The target was succinate dehydrogenase from Rhodobacterales, possibly a single domain of it: MRLLGIITATVLLSGCLAPEAAVQQTARSAAKGVINTVISQKLPGVNAEPYVDCIVDQATTDELITLAKAAVTGIDNSTVNIVITIASQPETISCIAQNGLGVVLG

The starting binder was a nanobody, numbered here sequentially along its chain: EVQLVESGGGLVQPGRSLTLSCAASGFTSSTSTMGWYRQAPGKQRELVAAILRVFTSYADSVKGRFTISRDNAKNSIYLQMNSLRPEDTALYYCAASEINSTTWYWGQGTQVTVSS

The two are predicted to dock like this:
């Protein structure tokens, strides 16, 4: 009687999580704080938190990493320009308008 | 040098409308926060409305009645004030702050008086 060796699949928890997905999730959390600070500093009297998701959702991974770095290195002019540039994209404006934020319908 | 020049103030009856204008010079308004503040006698200066690119904010007391707008070609902002009330009586200031600055520039103000 020959015992056939069972080849156990060595499927480890070989982390099916893509590295860029993990980087993007970490960068999103840090970038949200930076975006909130930029909007609050540069548009007085606004609650920036409702806008944050629209801006973050339109940012590229590289933009998110850059914004997340600003949480450590400090917010400068280039940080502000990145936030406002993303916010001004048509897709971002549509997101904001759908939520009734930052666009006053007369 | 930076200058902000307001115009359009006056005496109006309650329920009427006015449009304030602010012409800016000495900086690029399209990258700046610009806005309207007001100060009534015996009160602190308060924000009325602000604009940065497509983003706007309003004091709760003026939402639905006042509209801020910007004309980048004229380097100007406007405040359309509808359904004016006696409580809107104040000196209205144009204000601006460039992206790179914590400094606010102020105009000299234009008087709005809402009275019967």
């Amino acid at each position: 009687m020959r015992l056939l060796g069972i080849i156990t699949a060595t499927v480890l928890l070989s982390g099916c999580l893509a590295p860029e997905a993990a980087v993007q999730q970490t960068a999103r959390s840090a970038a949200k704080g930076v975006i909130n600070t930029v909007i609050s500093q540069k548009l007085p009297g606004v609650n920036a938190e409702p806008y944050v998701d629209c801006i973050v959702d339109q940012a590229t991974t590289d933009e998110l990493i850059t914004l997340a770095k600003a949480a450590v290195t400090g917010i400068d002019n280039s940080t502000v320009n990145i936030v406002i540039t993303i916010a001004s994209q048509p897709e971002t404006i549509s997101c904001i308008a759908q939520n009734g934020l930052g666009v006053v319908l007369g | 040098e930076v200058q902000l020049v307001e115009s359009g103030g006056g005496l109006v009856q309650p329920g009427r409308s006015l449009t304030l204008s602010c012409a800016a010079s000495g900086f690029t308004s399209s990258t700046s926060t610009m806005g309207w503040y007001r100060q009534a006698p015996g009160k602190q200066r308060e924000l009325v409305a602000a604009i940065l690119r497509v983003f706007t904010s309003y004091a709760d007391s003026v939402k639905g009645r006042f509209t801020i707008s910007r004309d980048n070609a004229k380097n100007s902002i406007y405040l359309q004030m509808n359904s004016l009330r006696p409580e809107d009586t104040a000196l209205y200031y144009c204000a601006a702050s460039e992206i790179n600055s914590t400094t606010w520039y102020w105009g000299q103000g234009t008087q709005v008086t809402v009275s019967s």

All structures and binding changes below were computed predictions, and none was measured.

The first mutant, Ser57Trp, put a large aromatic side chain into the binder's CDR2. The starting design had no reliable placement on the target, so no contacts could be assigned to the serine. Carrying Ser57Trp, the binder was predicted to bind worse than the start. It remained unplaced, which left no structural explanation, and the starting sequence stayed the working design.

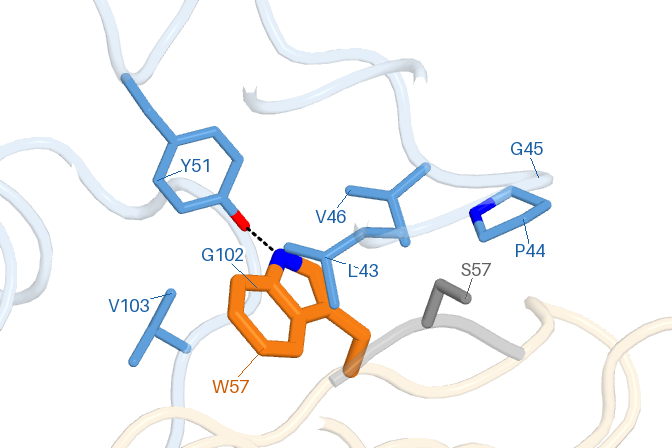
Ser57Trp, with the old side chain in gray, the new one in orange, and target residues including Leu43, Pro44 and Tyr51 in blue. Dashes in these pictures mark polar contacts in a single prediction; some don't hold up in repeat predictions, and the text doesn't count them.

Phe55Leu exchanged a CDR2 aromatic ring, likewise without assignable contacts, for a smaller aliphatic side chain. What it produced was much tighter predicted binding. The binder now took up a defined position, with Leu55 against Leu43 in a target loop and Ala87 in a target helix. Leucine probably fitted this nonpolar patch in a way the rigid ring could not. The mutant became the working design.

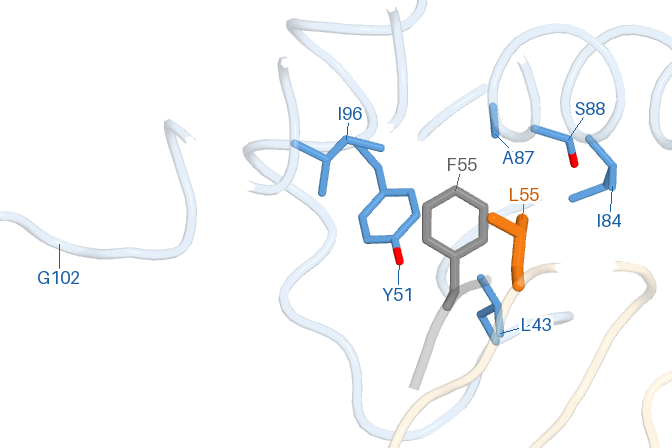
Phe55Leu among target residues including Leu43, Tyr51, Ile84 and Ala87.

Ser101Trp replaced a CDR3 serine whose backbone hydrogen-bonded to target Lys42. Introduced into this binder, it was a setback for predicted binding and was dropped. The tryptophan lay against target Gln41, Lys42, Ile75 and Val80, but the hydrogen bond was gone. Binder Ile99 also lost its backbone bond to Lys42 and its contact with Val80, while binder Thr31 picked up both and reached target Asn81. The new contacts apparently did not make up for the disturbance to CDR3.

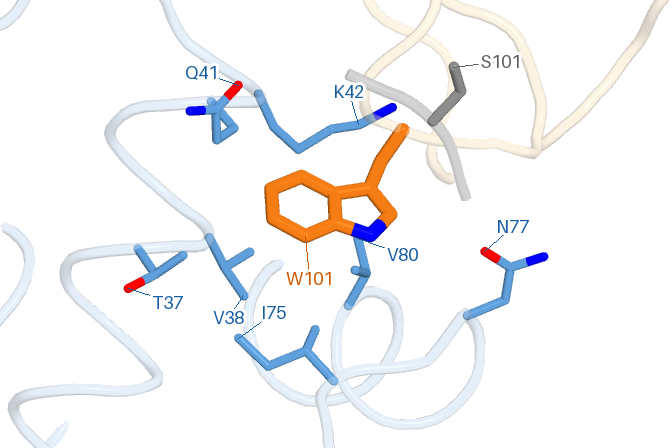
Ser101Trp with target residues including Gln41, Lys42, Ile75 and Val80.

Leu52Ile moved the branch point of a CDR2 side chain that rested on target Lys42 and Ile84. The variant showed improved binding in the prediction and became the working design. Ile52 kept both partners, and binder Ser57 gained a contact with target Leu43. Branching closer to the backbone may have seated this stretch of CDR2 more snugly without changing its hydrophobic character.

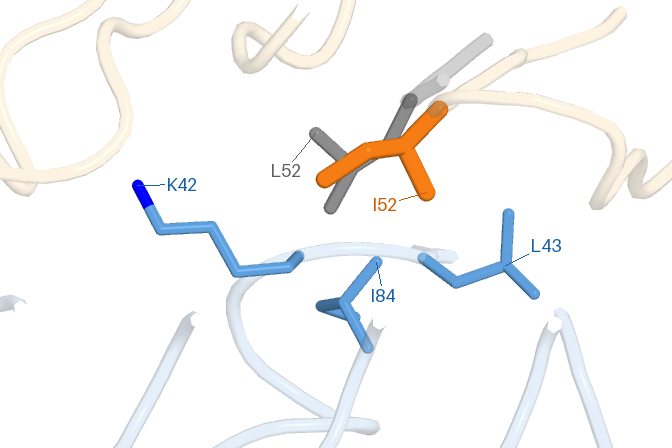
Leu52Ile beside target Lys42, Leu43 and Ile84.

Ser97Leu enlarged a CDR3 residue that only grazed target Lys42. Against the target, this mutant was predicted to perform on par with the working design. The leucine merely brushed target Gln41 and Lys42, so its extra nonpolar surface probably found little to cover. Serine was retained.

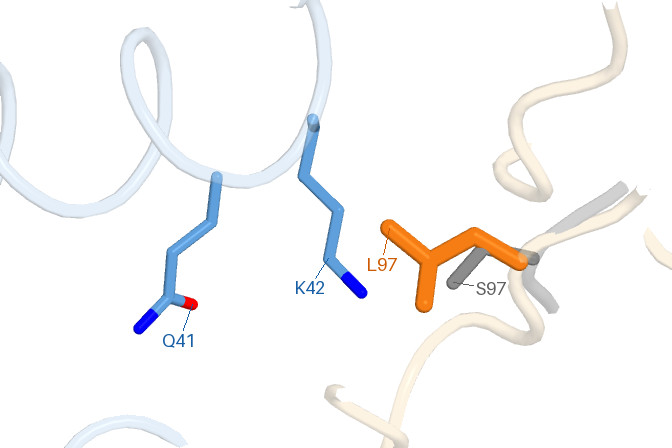
Ser97Leu near target Gln41 and Lys42.

Thr102Val swapped a hydroxyl for a methyl group on a CDR3 residue in marginal contact with target Gln41. With this mutation, the binder was expected to bind far worse than the working design, and it could no longer be placed reliably. The two side chains are nearly the same shape, which suggested that the hydroxyl mattered, perhaps to the conformation of the loop. Threonine stayed.

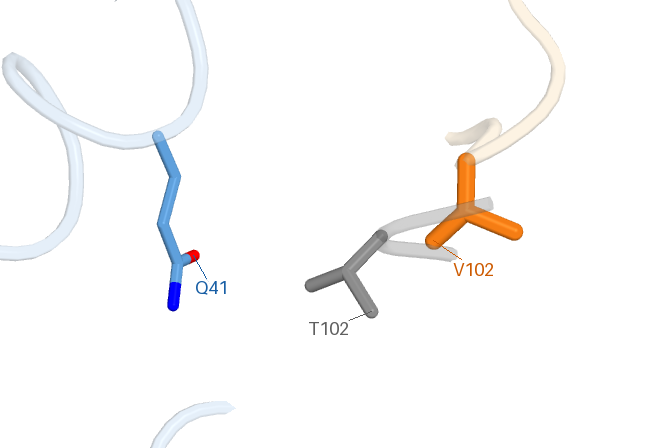
Thr102Val next to target Gln41.

Asn100Phe put an aromatic ring in place of a CDR3 amide that lightly touched target Asn77. The result was much weaker predicted binding, and the mutation was not kept. The binder adopted a different orientation, in which Phe100 only skimmed target Val46 and Asn47. The ring may have been hard to accommodate in the earlier arrangement, and it found no substantial contact in the new one.

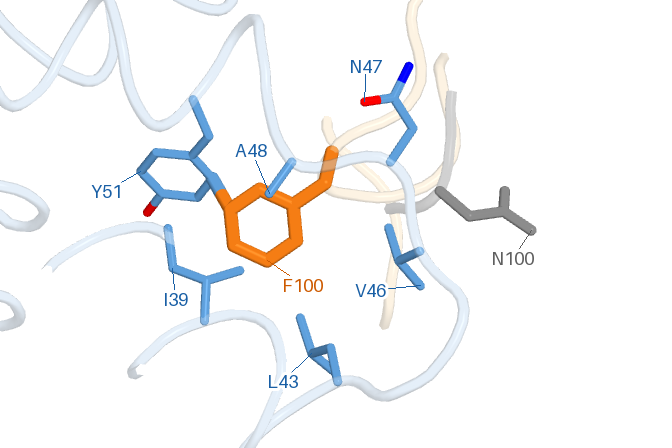
Asn100Phe, with the old binder laid onto the new pose, near target residues including Val46 and Asn47.

Ala50Gly removed a CDR2 methyl group that sat against target Pro44. This was a severe setback for modelled binding, and alanine was kept. No dependable arrangement of the complex remained. Glycine may have cost both a small hydrophobic contact with the proline ring and some backbone rigidity at the start of CDR2.

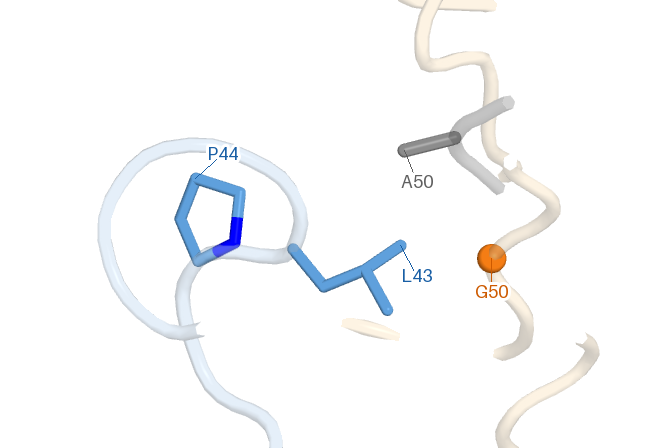
Ala50Gly beside target Leu43 and Pro44.

Thr56Trp added bulk to a CDR2 residue on the fringe of target Leu43 and Tyr51. The variant showed sharply reduced predicted binding and was set aside. It had no settled position on the target, so the tryptophan's contacts could not be read. One possibility was that the indole crowded the surface used by its binder neighbours, Leu55 and Ser57.

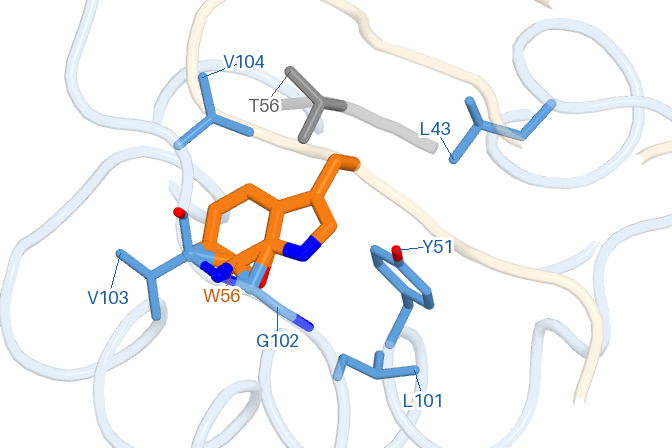
Thr56Trp with target Leu43, Tyr51 and the stretch from Leu101 to Val104.

Leu55Ile substituted an isomer for the CDR2 leucine lying against target Leu43 and Ala87. In the prediction, it performed far worse than the working design, and the binder lost its defined position. Leucine was retained. Since phenylalanine had also fared poorly here, the site seemed to need leucine's particular shape as well as its hydrophobicity. The same exchange had helped at position 52, so its effect depended on the surroundings.

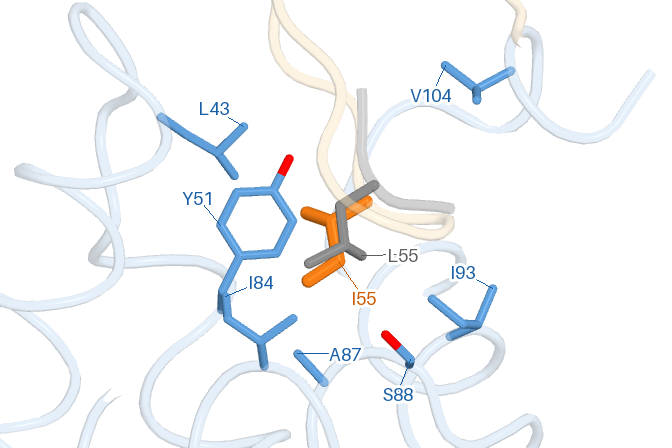
Leu55Ile among target residues including Leu43, Ile84, Ala87 and Ser88.

Ser29Phe placed an aromatic ring at a CDR1 position with no consistent target contact. Carrying it, the binder was predicted to bind better than the working design, and the mutation was carried forward. Phe29 made no consistent contact either, but binder Ser97 gained a hydrogen bond to target Lys42. The benefit was presumably indirect, perhaps through the way CDR1 supported CDR3, though the contacts did not establish a mechanism.

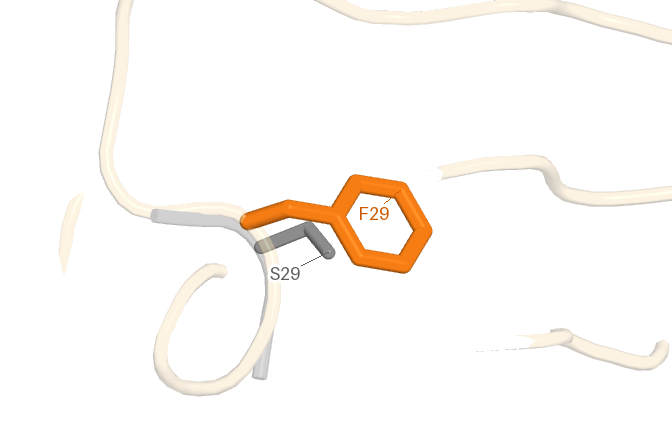
Ser29Phe, with no target residue close enough to be drawn.

Ser57Arg replaced the CDR2 serine that by now lay against target Leu43 and hydrogen-bonded to the backbone of target Pro44. It produced far weaker computed binding and was discarded. The binder could not be positioned with confidence. A long, charged side chain was probably unable to reproduce a short hydroxyl's close approach to the target backbone.

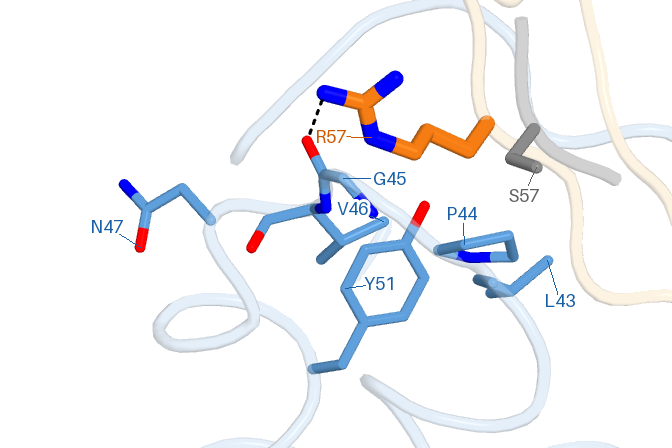
Ser57Arg alongside target Leu43 through Asn47 and Tyr51.

Ser57Thr added just a methyl group to the same serine, preserving the hydroxyl at its contact with target Leu43 and Pro44. The mutation was a large setback for predicted binding, again leaving no well-defined complex, and serine stayed. Tryptophan, arginine and threonine are all larger than serine and had all done worse, which pointed to a tight limit on space.

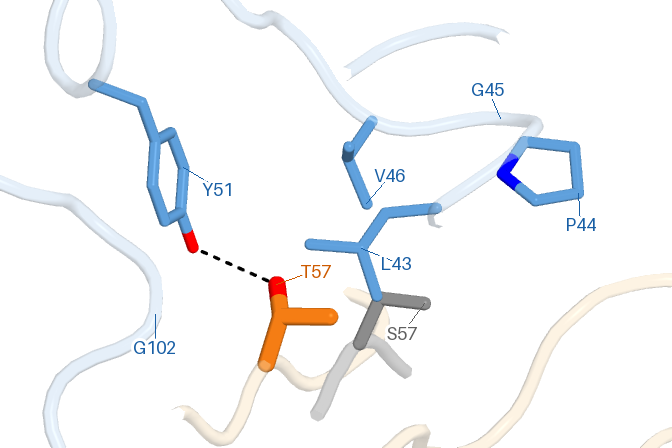
Ser57Thr with target residues including Leu43, Pro44, Gly45 and Val46.

Ile52Phe introduced a ring where the binder's isoleucine met target Lys42 and Ile84. The variant showed reduced modelled binding and was not adopted. Phe52 kept both partners and added target Val80, while binder Val54 gained contacts with target Ala87 and Val103 and a backbone-to-backbone hydrogen bond with target Val104. However, binder Leu55 left Ala87, and the hydrogen bonds from binder Arg53 to target Thr85 and from binder Ser97 to Lys42 disappeared. The larger residue seemed to shift the interface, trading useful contacts for less useful ones.

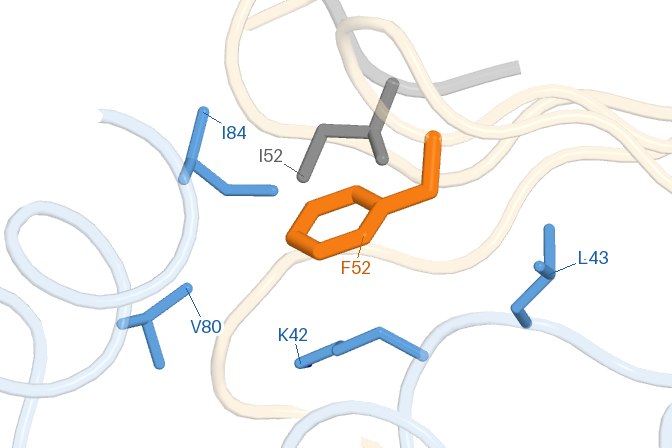
Ile52Phe beside target Lys42, Leu43, Val80 and Ile84.

Ile52Glu put a negative charge at that same contact with target Lys42 and Ile84. Against the target, it was predicted to perform far worse than the working design, and isoleucine was kept. No trustworthy placement emerged, despite the possibility of a salt bridge to the lysine. Position 52 probably faced the hydrocarbon part of Lys42 together with Ile84, a costly setting in which to bury a carboxylate.

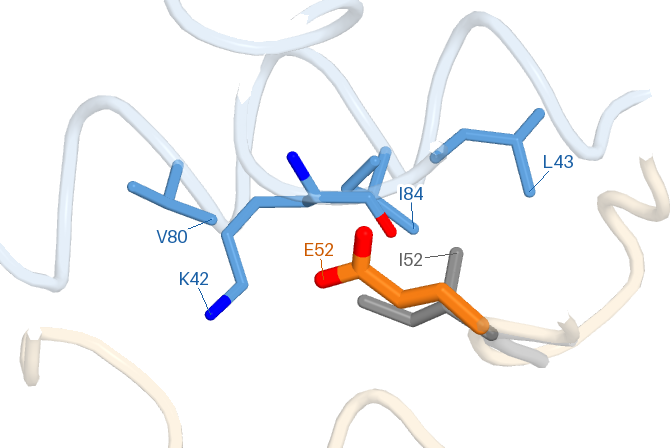
Ile52Glu, laid onto the earlier design's pose, with target Lys42, Leu43, Val80 and Ile84.

Thr102His gave a larger polar side chain to the CDR3 position that just reached target Gln41. With histidine there, the binder was expected to bind worse than the working design, so threonine remained. His102 did form a hydrogen bond to Gln41, and the contacts did not explain the decline. The loss was smaller than with valine, consistent with a preference for polarity and, among polar residues, for the compact threonine.

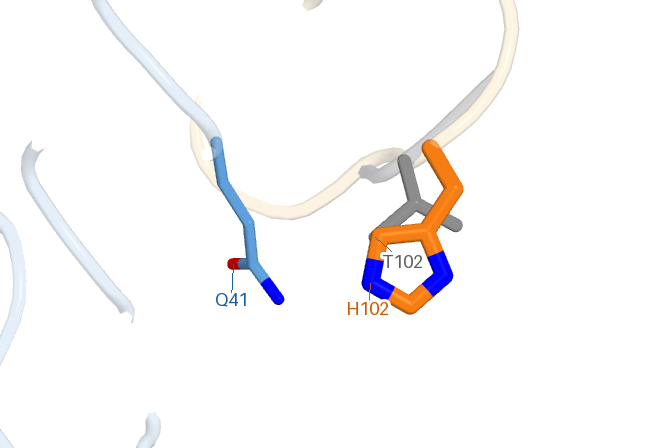
Thr102His next to target Gln41.

Arg53Leu removed a CDR2 arginine that hydrogen-bonded to target Asn81 and Thr85 and leaned on target Ile84. What followed was much weaker predicted binding, and the mutation was rejected. The binder no longer had a reliable position. Leucine could offer nonpolar surface to Ile84, but it lacked the reach and hydrogen-bond donors that probably held arginine to the polar side of this helix.

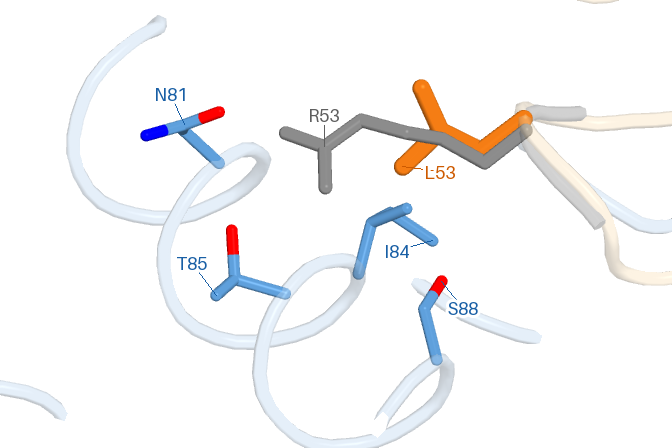
Arg53Leu, laid onto the earlier design's pose, with target Asn81, Ile84, Thr85 and Ser88.

The highest-ranked design of the series was Ser29Phe/Leu52Ile/Phe55Leu, which had a confidently modelled interface and was predicted to bind far better than the start: EVQLVESGGGLVQPGRSLTLSCAASGFTFSTSTMGWYRQAPGKQRELVAAIIRVLTSYADSVKGRFTISRDNAKNSIYLQMNSLRPEDTALYYCAASEINSTTWYWGQGTQVTVSS

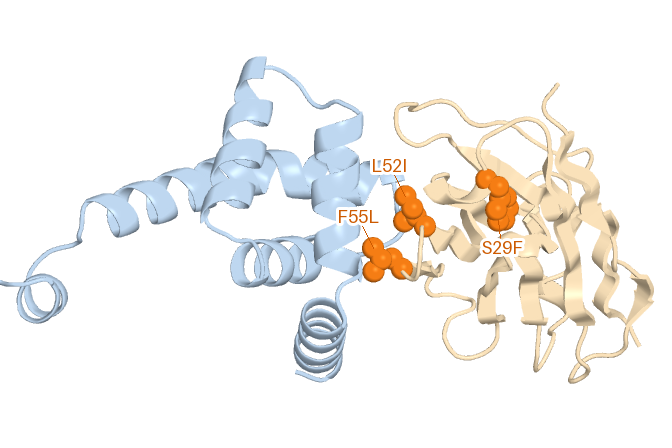
The whole final complex, with the target in pale blue, the binder in pale orange and the side chains that differ from the start as orange spheres.

The predictions favored a binder that held target Lys42, Leu43 and Pro44 together with the helical surface from Asn77 to Ser88. CDR2 bridged the two regions, and its side chains needed closely matched shapes. Isoleucine did best at binder position 52, against Lys42 and Ile84, and leucine at 55, against Leu43, Ile84 and Ala87. Position 50 called for alanine's methyl on Pro44, position 57 for a small hydroxyl beside that proline's backbone, and position 53 for a long donor reaching Asn81 and Thr85.

Target Lys42 was the main polar anchor, hydrogen-bonding to binder Ser97 and the backbones of binder Glu98 and Ser101, and through its own backbone to binder Thr33. Around it, binder Leu47 and Trp104 covered target Pro44, binder Ile99 met target Val80, and binder Val54 met target Ser88, although these binder residues were not varied. The predictions also favored keeping compact polar residues at binder positions 100 to 102, and phenylalanine at 29, outside the interface. They disfavored added bulk at 56 and 57, aromatic rings at 52, 55, 100 and 101, a negative charge at 52, glycine at 50, and the loss of polar groups at 53 and 102. Neither a conservative substitution nor an added contact was enough to ensure that predicted binding held up.